# Mutating a nanobody against a Bradyrhizobium DUF6894 protein

The nanobody covered a surface of the Bradyrhizobium DUF6894 domain-containing protein where a helix, bearing both charged and nonpolar side chains, met hydrophobic strand residues and their adjoining loops.

Target: MSRYFFHVVGGDREYRDDNGLRFDSSQDAAAHAAKIAAELAQDGDQYRGFAVVVTDEDDRELKRVFVKLTEASS

Starting nanobody: QVQLQESGGGLVQPGGSLRLSCAASGFTSDIITMRWYRQAPGEEREFVAFILSIPGIKNYADSVKGRFTISRDNGKNTLYLQMNSLKPEDTAVYFCVAFDDDDRLSWGQGTQVTVSS

Predicted structure:
């Protein structure tokens, strides 16, 4: 079980996660990031092209999950 | 199971301010987002404001931008909605809503806001 951080980035904007969350694996952290991305997609186009970046405690990027339009998946 | 309790509603004159609170408790998984919705009698519920728990991104309905501010107190796990420059059309029951990592959507009971003209 390790601590993972969930940053949101897009264009020249970055929203840093100061707290992090604990998961058994980076795969579980990536699943959580996908839910964040899906929630951001519900607010229309303002987060188009944004991504949720999963890092470890050393700020190493482990995964990047892009915000997608939910309309296209239906 | 997340339990949400809203407070801070009431009667206020146009141009006045209120601060709504929503205390979240009982969750067993991480909360991903919290939202405020509102519903006037006979109308569909309407999105008001959104906050992502991590990293704290905020968003607002166009009708409330510049007047309402969503915020969260990490130490108390409490969601707030500061409502300024209130108008009669803001009259509604305001609901706190949380979405968690178990894909559960939880609603509070609501708090009445009345802006008298």
């Amino acid at each position: 079980m390790s601590r993972y951080f969930f940053h949101v980035v897009g264009g020249d904007r970055e929203y840093r996660d100061d707290n992090g969350l604990r998961f058994d694996s980076s795969q579980d952290a990536a699943a959580h990031a996908a839910k964040i991305a899906a929630e951001l997609a519900q607010d229309g186009d303002q987060y188009r092209g944004f991504a949720v970046v999963v890092t470890d405690e050393d700020d190493r990027e482990l995964k990047r999950v892009f915000v997608k339009l939910t309309e296209a998946s239906s | 199971q997340v339990q949400l309790q809203e407070s801070g509603g009431g009667l206020v004159q146009p141009g006045g301010s209120l601060r709504l609170s929503c205390a979240a408790s009982g969750f067993t998984s991480d909360i991903i987002t919290m939202r405020w919705y509102r519903q006037a009698p006979g109308e569909e519920r309407e999105f008001v404001a959104f906050i992502l728990s991590i990293p704290g991104i905020k968003n607002y309905a166009d009708s409330v931008k510049g007047r309402f501010t969503i915020s969260r107190d990490n130490g108390k796990n409490t969601l707030y909605l500061q409502m300024n420059s209130l108008k009669p059309e803001d009259t509604a029951v305001y609901f706190c809503v949380a979405f968690d990592d178990d894909d559960r959507l939880s609603w509070g009971q609501g708090t009445q806001v009345t802006v008298s003209s």

The binder's CDR1 and CDR3 mainly faced target helix residues H32, K35 and E39, while CDR2 reached across to target F6, V8, Y15 and D17. All structures and binding changes were computational predictions, unconfirmed by measurement. Each variant was compared with its parent, the best design up to that point.

## 1. I54Q

In CDR2, I54 rested against target F6, D17 and L21. The glutamine variant outperformed the start in silico and became the parent. Q54 still touched L21 and hydrogen-bonded to D17 and the target G20 backbone, suggesting that an amide suited this polar loop better than a hydrocarbon.

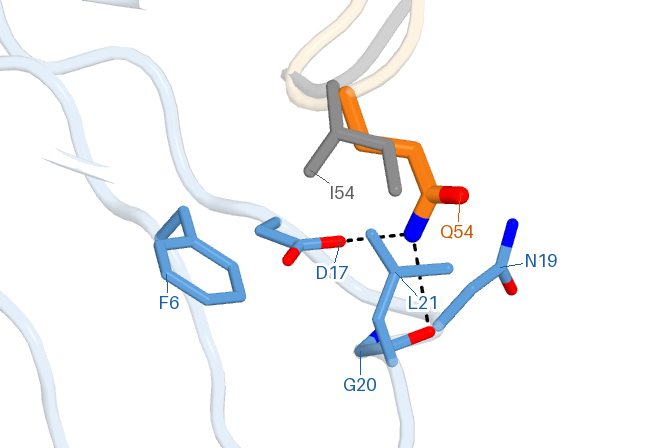
I54Q beside target F6, D17, G20 and L21, with the old side chain gray, the new orange and target residues blue. In every panel, a dashed line is a polar contact in that particular model; only those that persist from model to model count as bonds in the text.

## 2. D30I + K58I + D101E

Binder D30 touched target L21, K58 grazed target Y47, and D101 bonded to target H32 and K35. The combination was predicted to boost binding and was carried forward. I30 gave L21 a nonpolar partner, a plausible benefit, while I58 made no lasting contact and E101 preserved the aspartate's interactions. This comparison could not apportion the credit.

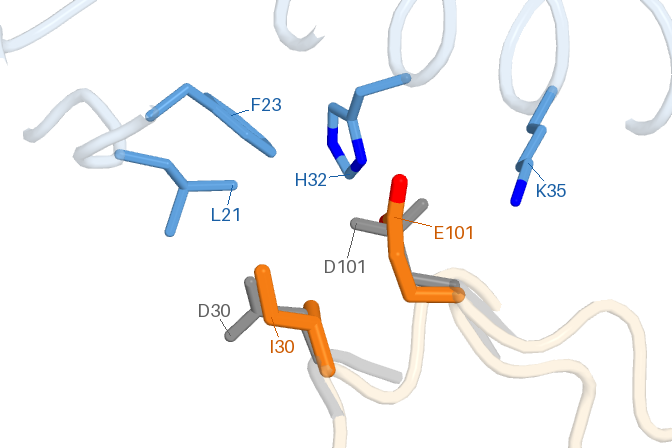
D30I and D101E with target L21, F23, H32 and K35.

## 3. E101D

In CDR3, E101 hydrogen-bonded to target H32 and formed a salt bridge with target K35. Restoring aspartate left predicted binding about level, so E101 stayed. Either acid reached both partners, which pointed to D30I, K58I or both as the source of the preceding gain.

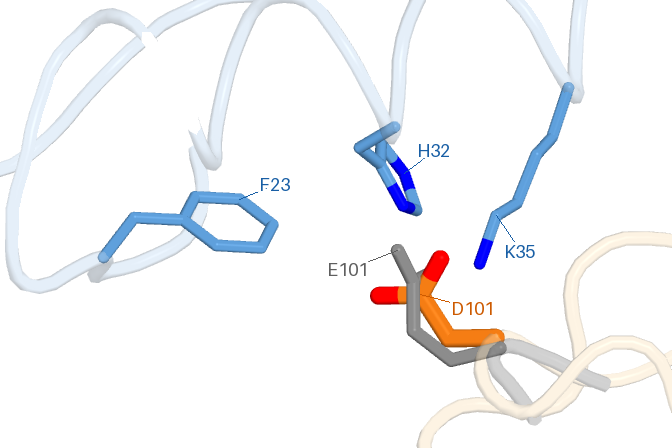
E101D with target F23, H32 and K35.

## 4. R35H + L52V

Binder R35 formed salt bridges with target E39 and D43, and L52 leaned on target I36. The pair underperformed badly in silico, yielding no reliable docked structure. Shorter, mostly neutral histidine probably could not replace those bridges, though valine may also have fallen short of I36.

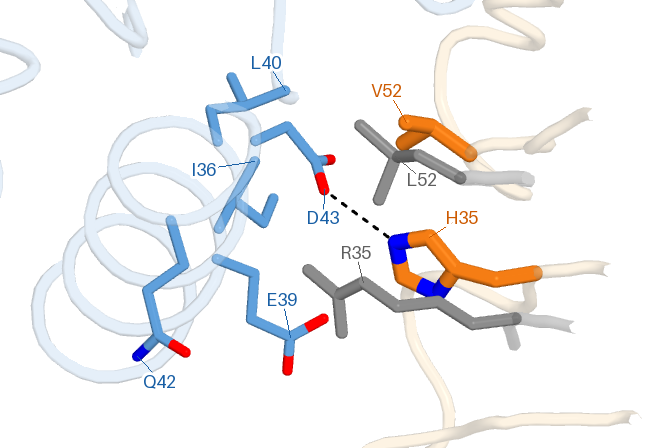
R35H and L52V with target I36, E39, L40 and D43.

## 5. P55K

Binder P55 nestled among target V8, Y15, R16 and D17. Lysine was predicted to diminish binding sharply. The complex could not be modelled with confidence, but proline's compact ring may have both fitted this patch and held CDR2 in shape.

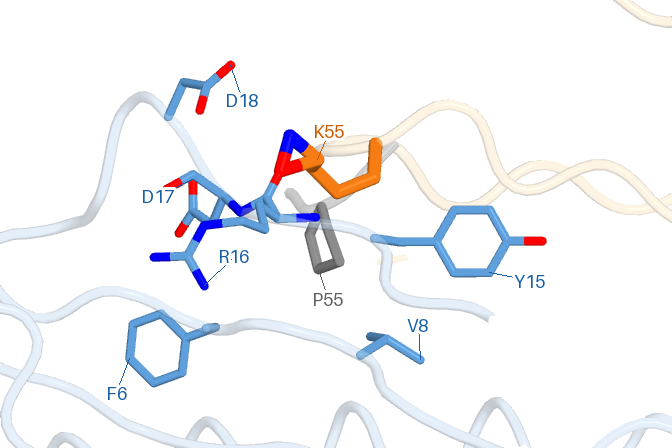
P55K near target V8, Y15, R16 and D17.

## 6. I32Q + I57K + N59L

Binder I32 lay against target H32 and K35, I57 covered target V8 and Y15, and N59 hydrogen-bonded to target Y47. Together the mutations were expected to hurt greatly. No dependable pose emerged; making hydrophobic contacts polar and removing a hydrogen-bonding amide could each have contributed.

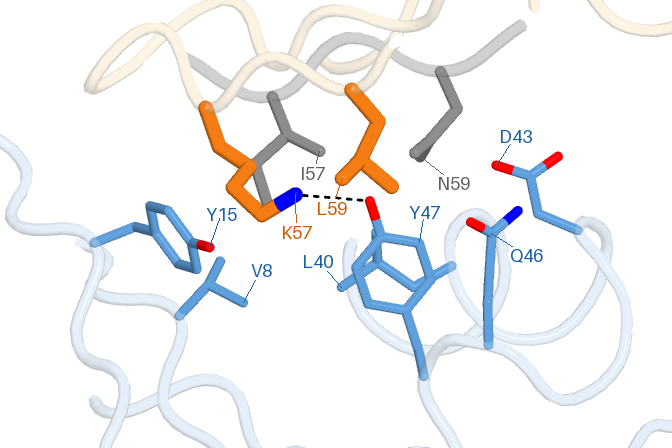
I57K and N59L with target V8, Y15, Q46 and Y47.

## 7. I30R + R35K + F50Y

Binder I30 touched target L21, R35 engaged target E39 and D43, and F50 lay on target L40 and D43. This variant fell far below the parent in silico, although R30 added contacts with target F23 and the R22 backbone. The new lysine kept the E39 salt bridge and reached target Q42, but lost D43 and the E39 backbone, while Y50 lost L40. Those losses may have outweighed the additions.

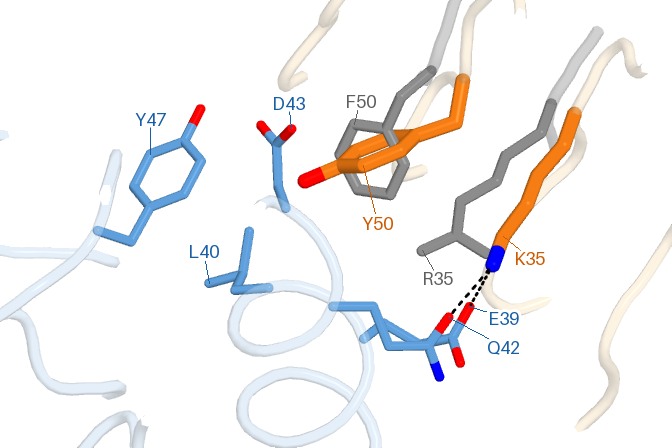
R35K and F50Y with target E39, L40, Q42 and D43.

## 8. I30R + I32H + P55S

Binder I30 met target L21, I32 met target H32 and K35, and P55 sat by target V8 and Y15. Predicted binding dropped steeply, with no trustworthy pose. Losing proline was a reasonable suspect after P55K, but the CDR1 mutations could not be cleared.

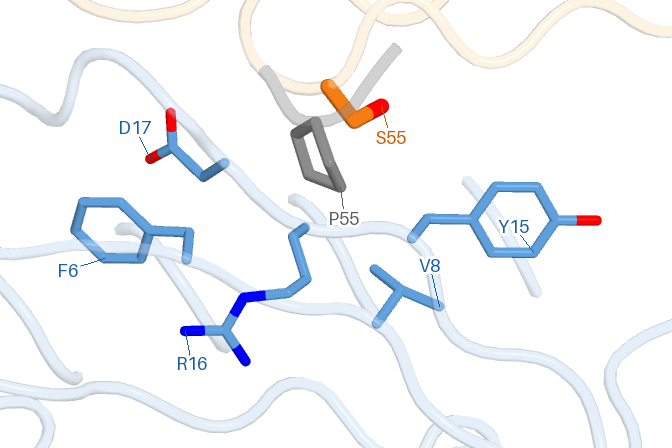
P55S, overlaid on the parent's pose, with target V8, Y15 and D17.

## 9. T33L

In CDR1, T33 touched and hydrogen-bonded to target E39. Leucine was expected to hurt severely. It still touched E39 but had no hydroxyl to offer the carboxylate. Its bulk may also have shifted the binder: framework contacts appeared, while L52 lost target I36 and Q54 lost its bond to target D17.

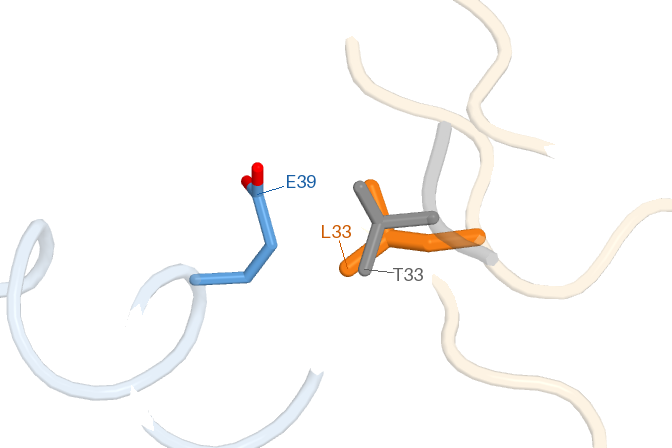
T33L beside target E39.

## 10. P55R + N59Q

Binder P55 contacted target V8 and Y15 through D17, while N59 bonded to target Y47. The variant heavily underperformed in silico and could not be placed reliably. This fitted a need for proline, although N59Q was never tested alone.

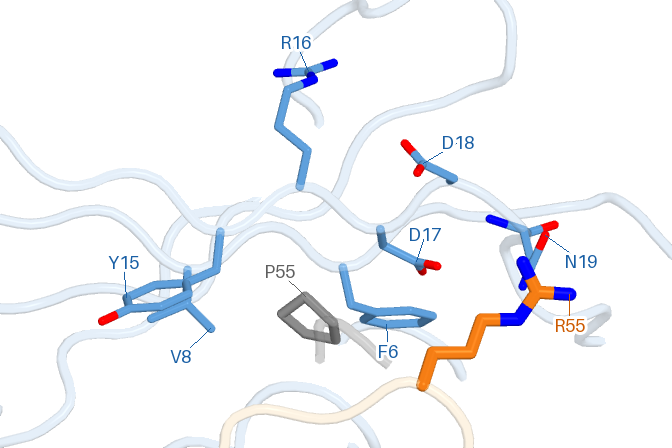
P55R, overlaid on the parent's pose, with target V8, Y15, R16 and D17.

## 11. I30D + Q54I + I58K

Binder I30 touched target L21, Q54 bonded to target D17 and G20, and I58 had no stable partner. Reverting all three was predicted to diminish binding greatly. D30 only brushed L21, and I54 lacked the amide's hydrogen bonds, consistent with undoing the earlier gains.

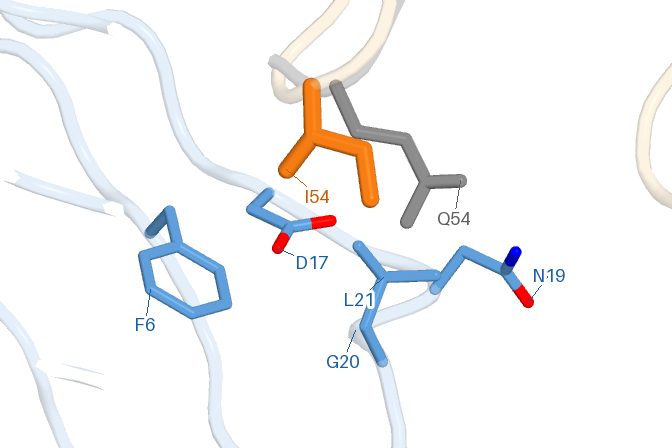
Q54I with target F6, D17, G20 and L21.

## 12. R35M + I57G

Binder R35 paired with target E39 and D43, and I57 rested on target V8 and Y15. Computed binding was far poorer, and the pose was uncertain. Methionine removed a charge and glycine a hydrophobic side chain; either could have been costly.

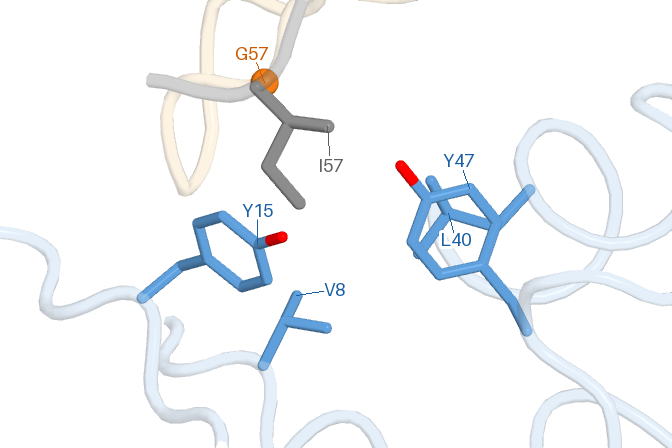
I57G, overlaid on the parent's pose, with target V8, Y15, L40 and Y47.

## 13. I32Y + F50P + I57L

Binder I32 contacted target H32 and K35, F50 target L40 and D43, and I57 target V8 and Y15. The set was expected to hurt badly and gave no credible complex. Proline might have distorted the start of CDR2, but its effect was not isolated.

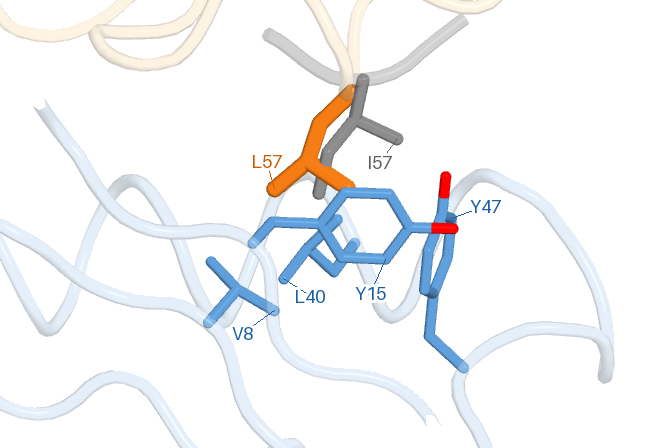
I57L with target V8, Y15, L40 and Y47.

## 14. G56F + F99R

Binder G56 skimmed target Y15, and F99 lay against target E39. The variant roughly matched the parent in silico and was not kept. F56 remained peripheral, while R99 added a salt bridge to E39. Any benefit was perhaps offset as P55 lost target R16 and N59 lost target Y47.

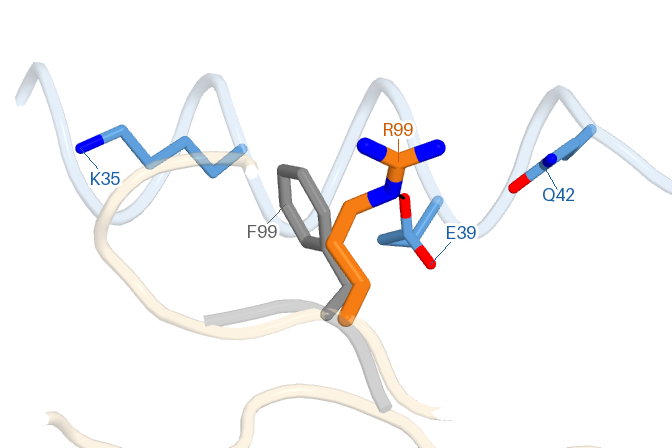
F99R with target K35, E39 and Q42.

## 15. F99Y

Here only the CDR3 ring resting on target E39 changed. Predicted binding held about steady, and the parent stood. Tyrosine made the same contact, its hydroxyl apparently finding no target partner.

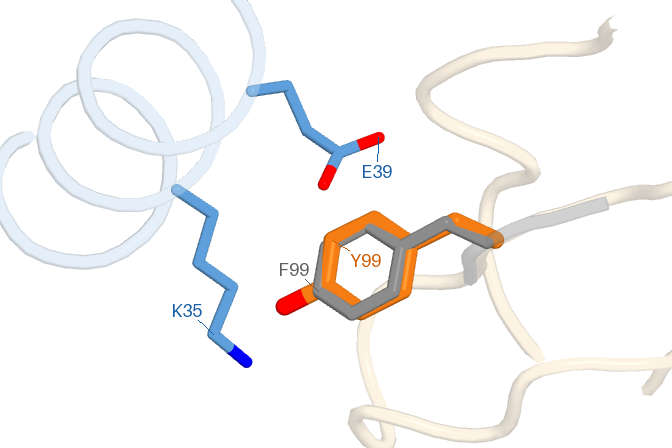
F99Y with target K35 and E39.

## 16. D103N

Binder D103 formed a salt bridge with target K35. Neutralizing it was expected neither to help nor to hurt appreciably, and D103 was retained. N103 scarcely reached the lysine, but binder E101 still paired with it, probably making a second acid dispensable.

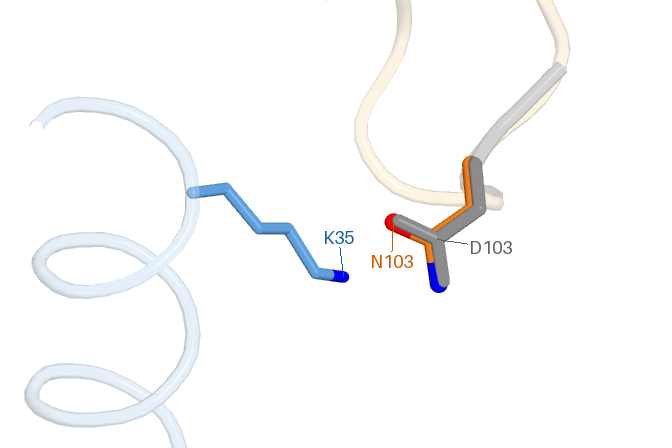
D103N beside target K35.

## 17. F50W + P55G + N59L

Binder F50 covered target L40 and D43, P55 occupied the patch around target V8, and N59 bonded to target Y47. The variant underperformed by a wide margin in silico. W50 met target I36, E39 and L40, and L59 met target Y15 and Y47, but G55 merely grazed target D17, and Q54 lost its bond to target G20. Glycine may have loosened the loop.

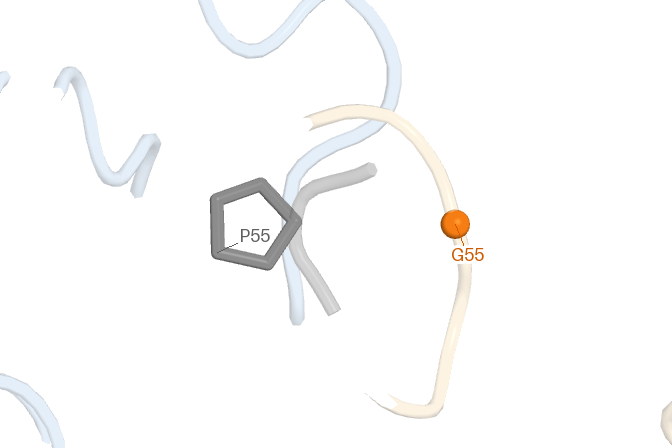
P55G, with the old binder overlaid on the new pose.

## 18. S53I + F99Y

In CDR2, S53 had no persistent target contact, while F99 touched target E39. This pair was predicted to boost binding and was kept. Y99 stayed on E39, I53 found no steady partner, and N59 gained a hydrogen bond to target Q46. Since F99Y alone had been neutral, S53I probably mattered, by itself or with tyrosine, though the contacts did not clearly explain why.

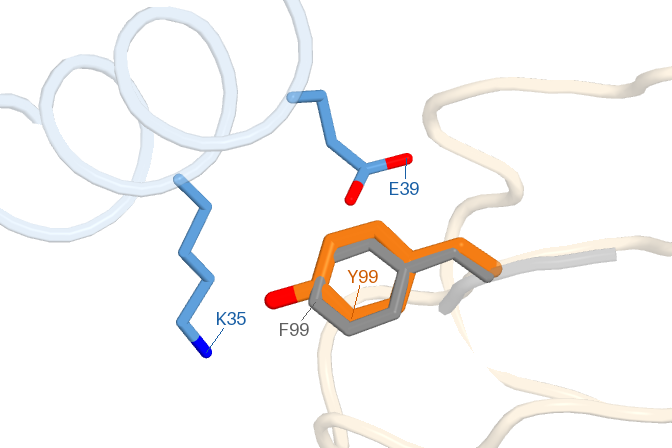
F99Y beside target K35 and E39.

## What the target wants

The best design carried D30I + S53I + I54Q + K58I + F99Y + D101E. It far outperformed the start in silico, with a confidently modelled interface.

Final nanobody: QVQLQESGGGLVQPGGSLRLSCAASGFTSIIITMRWYRQAPGEEREFVAFILIQPGIINYADSVKGRFTISRDNGKNTLYLQMNSLKPEDTAVYFCVAYDEDDRLSWGQGTQVTVSS

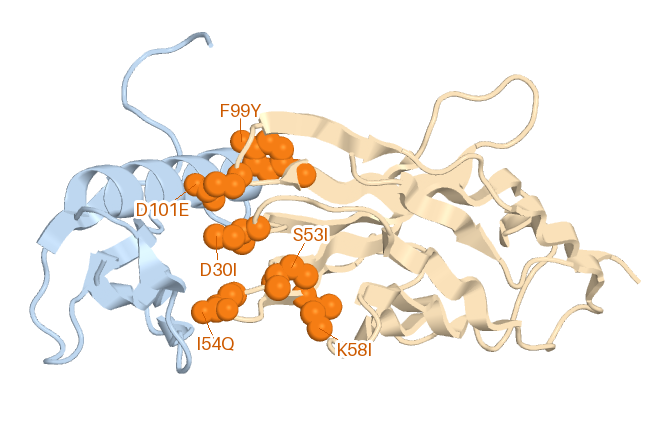
The final complex, with the target pale blue, the binder pale orange and side chains differing from the start as orange spheres.

Along the helix, the predictions favored a small hydrogen-bonding threonine at binder position 33 and arginine at 35, both engaging target E39, with either acid at 101 for target H32 and K35. Binder I32, F50 and L52 supplied nonpolar packing there. Across the strands and loop, they favored proline at 55 and glutamine at 54, the latter bonding to target D17 and G20. The best design also placed I30 on target L21 and I57 on target V8 and Y15, with I53 perhaps helping indirectly. Binder positions 99 and 103 tolerated the substitutions tried.

The predictions argued most directly against lysine at 55 and leucine at 33, and every other variant lacking P55 also fared poorly. Replacing binder I32, R35, F50, L52, I57 or N59 looked risky too, though those positions were only ever changed alongside others.